A nanobody against the cell shape determination protein CcmA

The surface this nanobody covers is made mostly of beta strands, with valines and a methionine lying among histidines and charged side chains. It belongs to CcmA, a cell shape determination protein from Burkholderiales, and the sequence we use may be just one domain.

The target: MFKKLKLGQPSKDQQIDKTVIGQSAVVVGNIVSQDLVQLKGHVVGNIDVNGSPNAQLSVLSQAHVEGDINAQQAVVNGVVMGNIESNGRVELHAGADVKGNISYATMAIEHGAKLYGMMSNNNVEQH

The starting nanobody: DVQLQASGGGSVQAGGSLRLSCVASQNVSLFPTLGWYRQVPGSQRERVALIVLGVIFYAGSVEGRFTISRDNAKNSIYLQMNNLKPEDSAVYYCRAARNTYYWGQGTQVTVSS

Predicted structure:
């Protein structure tokens, strides 16, 4: 039983490290992570959240990013003033307000999301 | 539409001081981010000093020598530059950010040895 649990790992052992930038936080500088990053605050700088299949940036509804985002996956529900590059999934939720270009492999857009820029699929020949 | 007018650049000897001013066409309290950037030809603009939600940040190369300030009554931000070095020579731009970026026209700072 325990030997199988060590191999198959229950959900508690699979818990991913999570970085949370709180709503009152201000970051001036770059953020680099290979895990989950959840932004509620204000960031002035570039964000790189890559290097693992679990890497994901979440920009929550009150968050404000002034800079470029490179993320394995990006979920946006706040303000981004810069470009978003992803080799994976980009989700624009209803509160998203993106001023910049987005590069993605797959995309989901909720009603109400705003994009002032171009969207570019990484698999251009599929058009 | 927001207009920013930067001024106060000039030529000084190393060790000298200059004060840059930037006047906005709207109340500067309306912008979460206010600041100064600089650019040397052939390089990207680099962050010099910011006021972000009232919190002040400086680039490491200017900390202790430069002071950013804001005067809401005059719709202005300032950059006091002391102990200037030749490496500080650049075009300086003020910027305001809300849901988009607003840039002033540059003002040249030249510091000679």

Residues are numbered sequentially along each chain, without an antibody numbering scheme. Every structure and binding outcome here is a computational estimate, and none has been measured. In each round a script makes substitutions in the incumbent, the best design so far, and we compare the variant with it.

1. R95Q with Y101F has a predicted binding outlook that is strongly negative. Both positions are in CDR3. R95 forms a salt bridge with the target's E66, while Y101 rests against the target's E66 and M81 and hydrogen-bonds to the M81 backbone. Glutamine lacks the charge and phenylalanine the hydroxyl. The variant cannot be placed reliably on the target, and either loss could be responsible, so we keep the starting design.

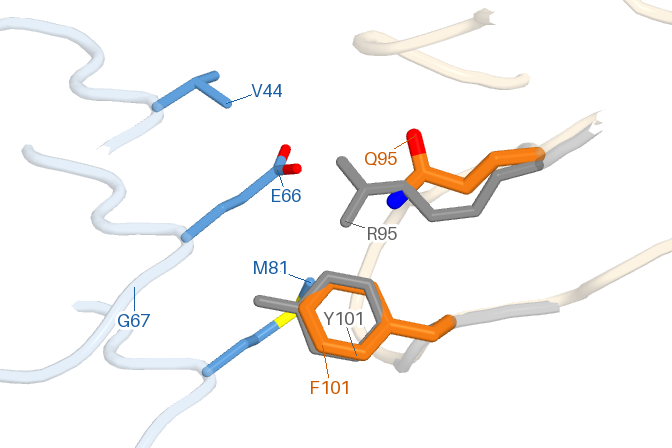
Y101F and R95Q, laid onto the incumbent's pose near the target's E66 and M81, with old side chains gray, new ones orange and target residues blue. Each close-up shows one of several predicted models, with close polar atoms joined by dashes; only those that persist from model to model count as bonds in the text.

2. In the event of R95Y, A97I and Y101W, modelled affinity falls steeply. Again the positive charge facing the target's E66 goes. A97, which only grazes the target's E66 and M81, becomes bulkier, as does its CDR3 neighbor at 101. No dependable pose emerges, so lost charge and crowding are both only possibilities.

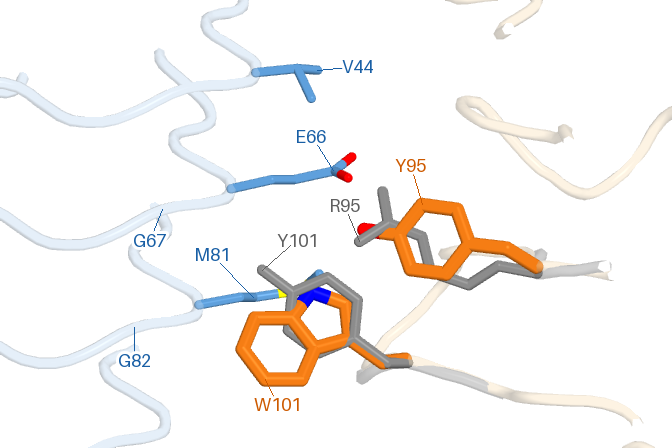
Y101W and R95Y, overlaid on the incumbent's pose beside the target's E66 and M81.

3. Under L50R, F57P and Y101S, predicted affinity goes far down. In CDR2, L50 lies against the target's V28 and V44, and F57 against its V26 and V28. Arginine brings charge to this greasy patch, proline constrains the backbone, and serine removes the ring beside the target's M81. Any of these might explain why the binding mode becomes uncertain.

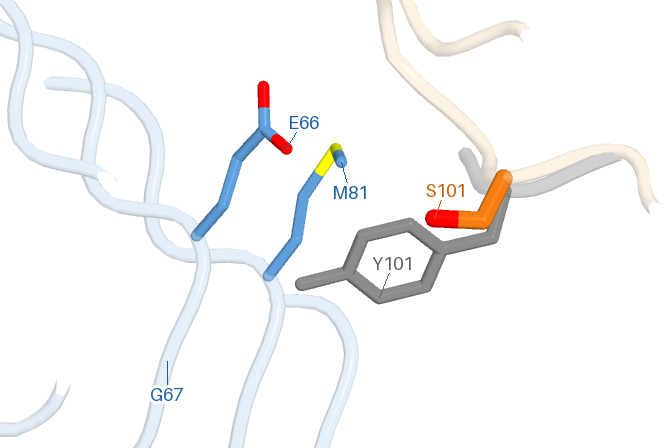
Y101S, overlaid on the incumbent's pose near the target's E66 and M81.

4. Predicted affinity for the A97Y and T100Y variant drops sharply. Two small CDR3 side chains become large rings, one at the edge of the target's E66 and M81, the other where threonine leans on the target's K99. The loop may lack room for them, but without a trustworthy pose we cannot see a clash.

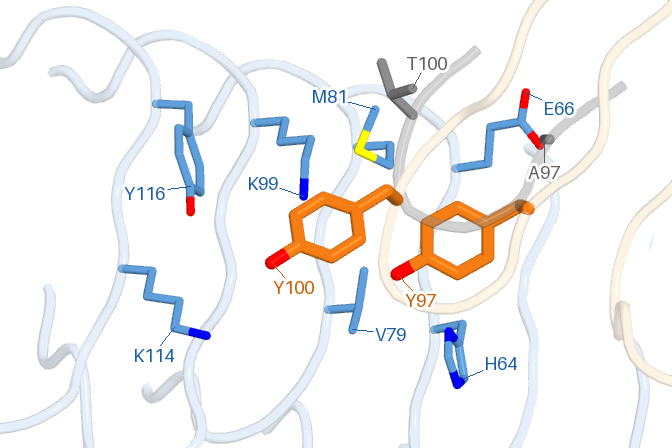
A97Y and T100Y, with the target's E66, M81 and K99 among the residues drawn.

5. If P32G, L53F and T100N are introduced, the computed verdict for binding is severe impairment. P32 in CDR1 just brushes the target's H42, and glycine may loosen that loop. Phenylalanine puts a rigid ring where L53 meets the target's V26 and H42, and asparagine makes the contact with its K99 more polar. The complex is too uncertain to separate these effects.

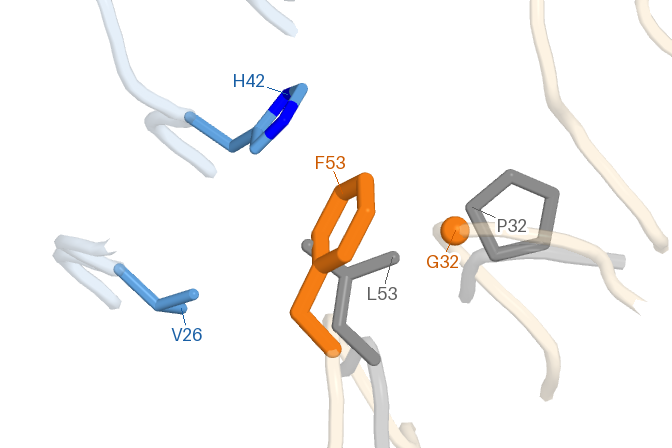
L53F and P32G beside the target's V26 and H42.

6. For V52Y with L53F, the predicted outlook is strongly negative. V52 sits in CDR2 among the target's V26, H42 and V44, a setting that suits a compact hydrophobic side chain. Adjacent aromatic rings could overfill it, and no convincing pose results. L53F has now appeared in two poor variants, though never alone.

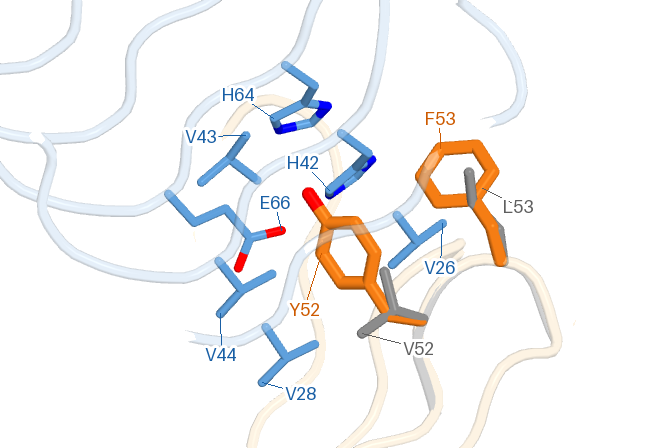
V52Y and L53F, overlaid on the incumbent's pose near the target's V26, H42 and V44.

7. In the event of L50I and Y101R, expected affinity decreases, plainly but less steeply. Isoleucine keeps the greasy character facing the target's V28 and V44, but branches closer to the backbone. Arginine might seem a natural partner for the target's E66, yet it replaces the ring lying on M81. The variant finds no reliable placement, so we have no evidence of a new salt bridge.

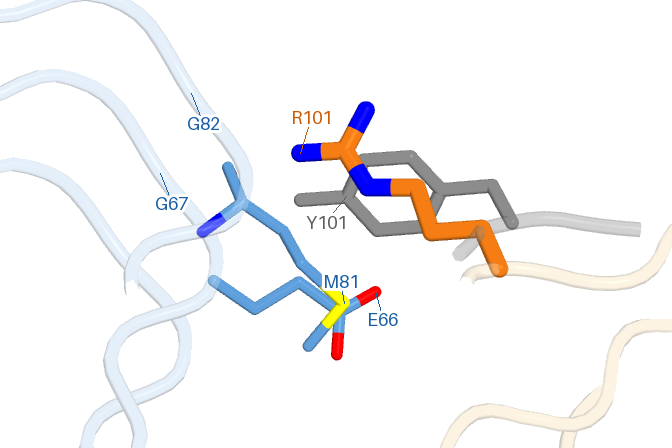
Y101R near the target's E66 and M81.

8. Under T33S and A97L, modelled affinity goes down heavily. T33 in CDR1 hydrogen-bonds to the target's H42 and E66 and also nestles against E66. Serine keeps the hydroxyl but loses the methyl group that may help hold it in position. The pose is unresolved, and as every enlargement of A97 so far accompanies a large decline, crowding there is also plausible.

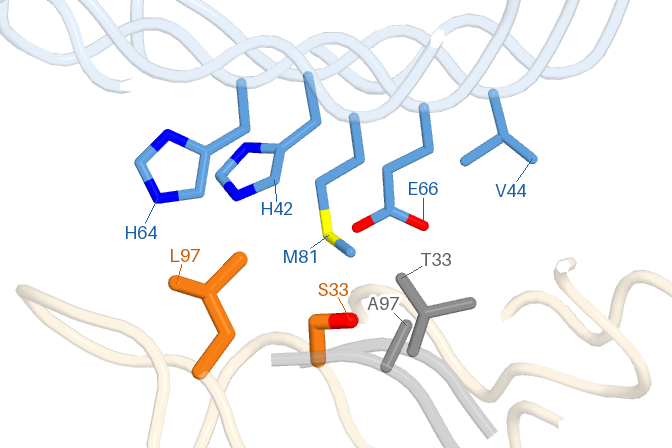
T33S and A97L near the target's H42, E66 and M81.

9. Predicted affinity for the F57Y and R98G variant goes down. Tyrosine adds a hydroxyl to the ring covering the target's V26 and V28. R98 in CDR3 hydrogen-bonds to the target's H64 through the backbone, which glycine could still do, although it may make the loop floppier. With no credible pose, the cause stays open.

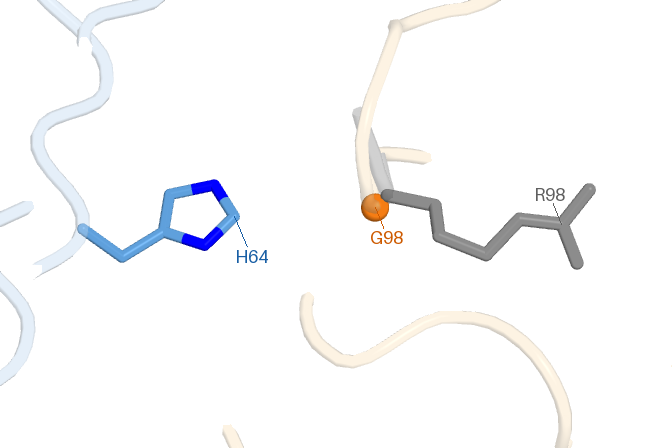
R98G beside the target's H64.

10. If F57S and R95Y are introduced, the predicted verdict is major impairment. Serine is too small and polar to cover the target's V26 and V28 as phenylalanine does, and tyrosine cannot form a salt bridge with its E66. Weakening both regions at once may be why the nanobody no longer settles in a definite position.

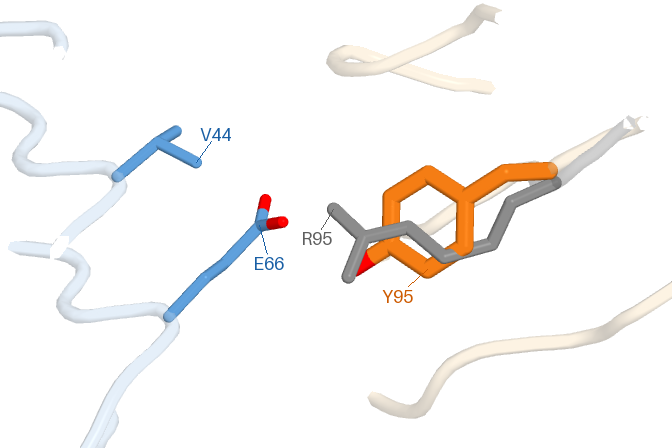
R95Y, overlaid on the incumbent's pose near the target's V44 and E66.

11. V52A with F57Y has a negative computed outlook. Alanine probably leaves a gap where valine meets the target's V26, H42 and V44, and the variant has no well-defined pose. Both shrinking and enlarging V52 have now gone with declines, but F57Y also features in round 9 and could share the blame.

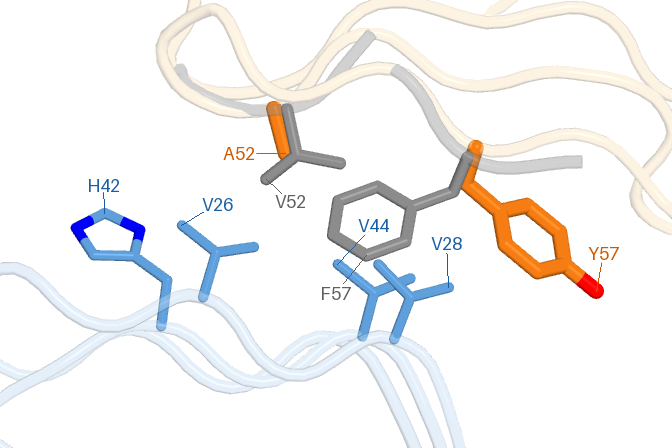
V52A and F57Y against the target's V26, V28, H42 and V44.

12. In the event of L53T, R98Y and T100Y, predicted affinity stays about where it is. T53 keeps contact with the target's H42 but lets go of V26. Y98 only skims the target's H64 and M81, without the earlier backbone hydrogen bond, and Y100 still leans on its K99. These positions appear fairly tolerant, which points toward A97Y as the trouble in round 4. The starting design remains the incumbent.

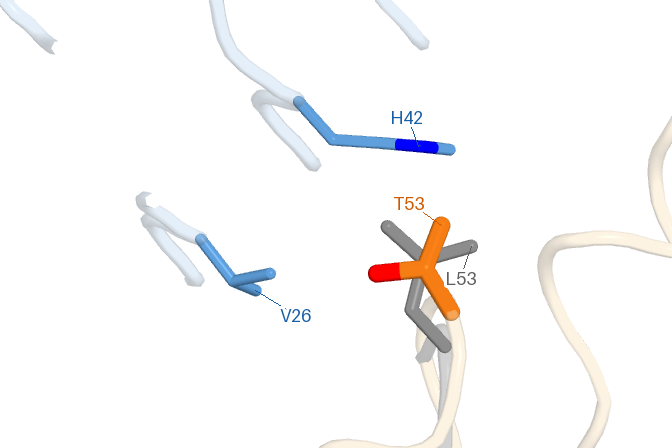
L53T beside the target's V26 and H42.

13. Under F57R, R95G and R98G, expected affinity goes far down. A charged side chain replaces the ring on the target's V26 and V28, the salt bridge to its E66 is removed, and CDR3 receives two flexible glycines. Each is a plausible cost, and no reliable complex is available to tell them apart.

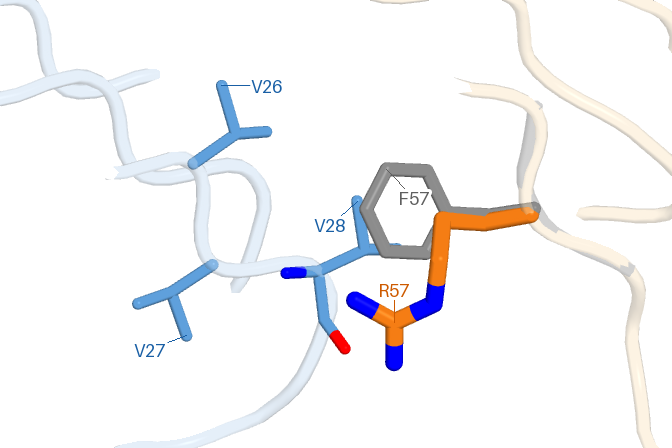
F57R, overlaid on the incumbent's pose near the target's V26, V27 and V28.

14. Predicted affinity for the L53R and F57W variant goes up. Where leucine offers only nonpolar contact with the target's V26 and H42, arginine stays against H42 and hydrogen-bonds to both H42 and H64. Its long chain and polar tip seem well suited to these histidines. W57 keeps a ring on the target's V28, though it gives up V26. We cannot divide the credit, and both substitutions pass into the new incumbent.

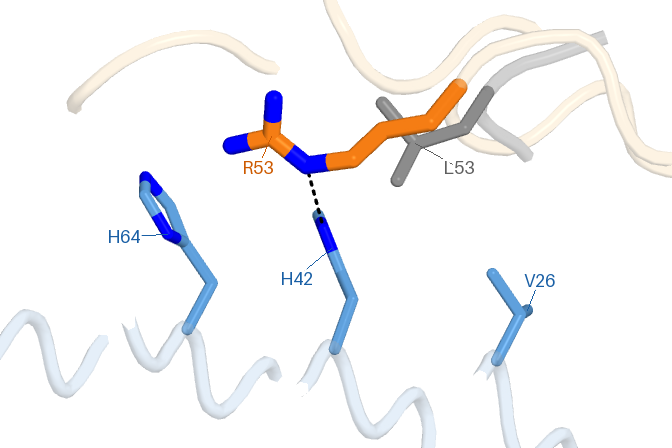
L53R with the target's V26, H42 and H64.

15. If L50F and W57L are introduced, the modelled verdict is impairment. F50 still touches the target's V28 and V44, and L57 still touches V28, so the contact partners do not explain the decline. Perhaps the fit is better with the aliphatic side chain at 50 and the ring at 57. We keep the round 14 design.

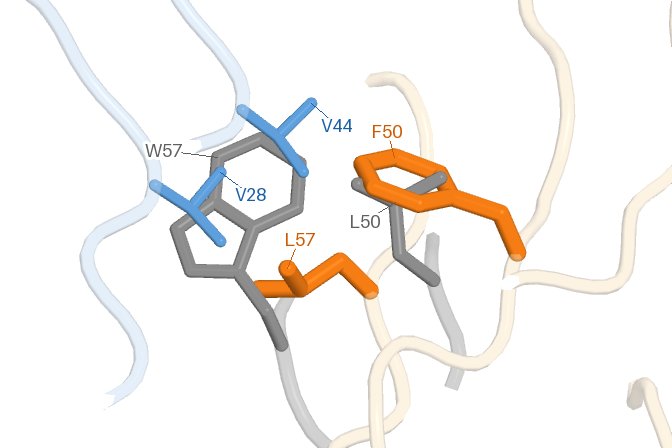
L50F and W57L against the target's V28 and V44.

16. For V28I with R98N, the predicted outlook is strongly negative. This V28 is the nanobody's own, in CDR1, and it has no lasting contact with the target. R98, in the current incumbent, only brushes the target's H64 and M81. The contacts therefore do not explain why the pose becomes unreliable, though altered loop shape is possible.

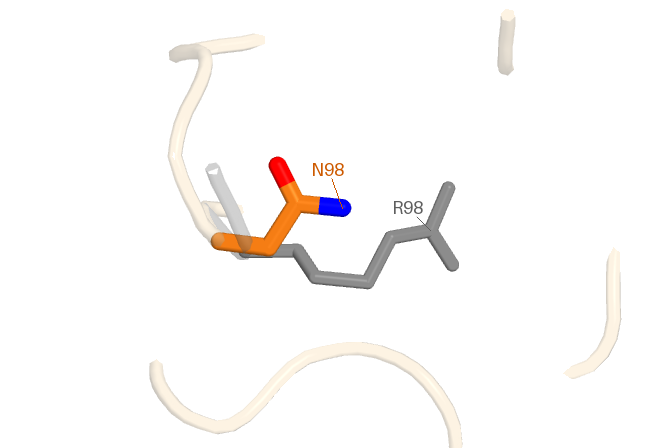
R98N, overlaid on the incumbent's pose, with no target residue near enough to draw.

17. In the event of R53H, R95I and Y101V, computed affinity decreases sharply. Histidine has less reach than arginine toward the target's H42 and H64, isoleucine cannot pair with its E66, and valine cannot supply tyrosine's hydrogen bond to the M81 backbone. No firm pose remains. Once more, replacing R95 accompanies a large decline.

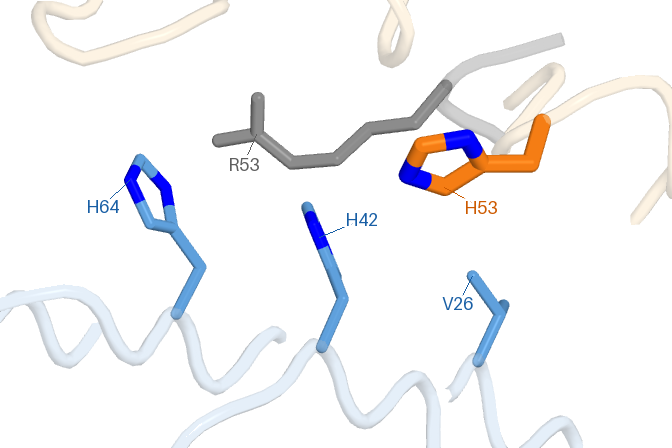
R53H near the target's V26, H42 and H64.

18. Under L30N, R98N and Y101P, predicted affinity goes up. Position 30 in CDR1 has no stable target contact before or after, and N98 skims the target's H64 and M81 as arginine does. P101 loses the hydrogen bond to the target's M81 backbone but keeps its nonpolar contact with M81. Meanwhile, the nanobody's N99 gains a hydrogen bond to the target's D97, and T100 gains one to its K99. Proline may shape CDR3 to allow these, although no substitution is isolated. R98N is evidently tolerable here, which casts suspicion on V28I in round 16. All three substitutions are kept.

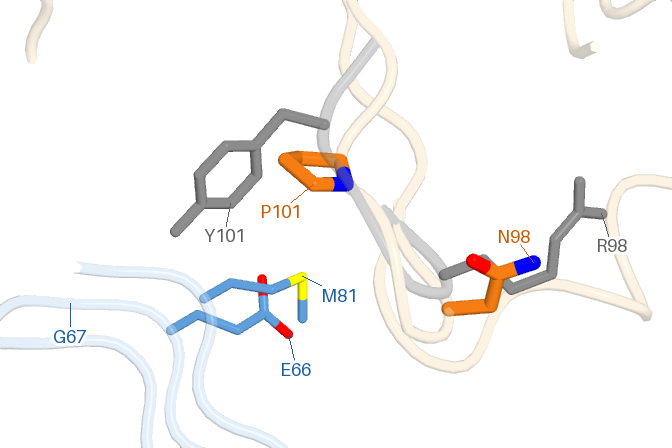
Y101P and R98N near the target's E66, G67 and M81.

The round 18 design is the best overall, carrying L30N, L53R, F57W, R98N and Y101P. It is predicted to bind far better than the start, with moderate confidence in the modelled interface.

Its sequence: DVQLQASGGGSVQAGGSLRLSCVASQNVSNFPTLGWYRQVPGSQRERVALIVRGVIWYAGSVEGRFTISRDNAKNSIYLQMNNLKPEDSAVYYCRAANNTPYWGQGTQVTVSS

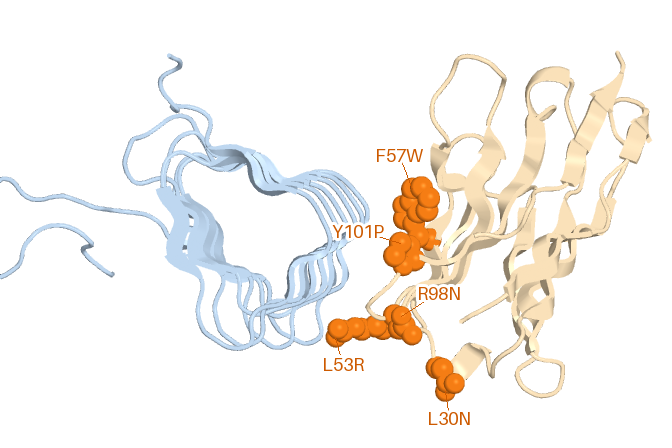
The final complex, with the target pale blue, the nanobody pale orange and the side chains that differ from the start as orange spheres.

So what does this target want? Over its V26, V28 and V44, the predictions favor a hydrophobic cover: leucine at 50, compact valines at 52 and 55, and tryptophan at 57, with framework R47 also resting on V28. At its H42 and E66, they favor polar partners: T33 hydrogen-bonding to both, R53 to H42, and R95 forming the salt bridge to E66. Along CDR3, they favor small A97 and P101 against the target's M81, N99 against its V79, and hydrogen bonds from N99 and T100 to its D97 and K99.

The predictions argue against replacing R95, enlarging A97, resizing V52, or putting charged or small polar side chains on the valine patch. Because the substitutions always come in groups, these are patterns across variants, and each position's own contribution remains an inference.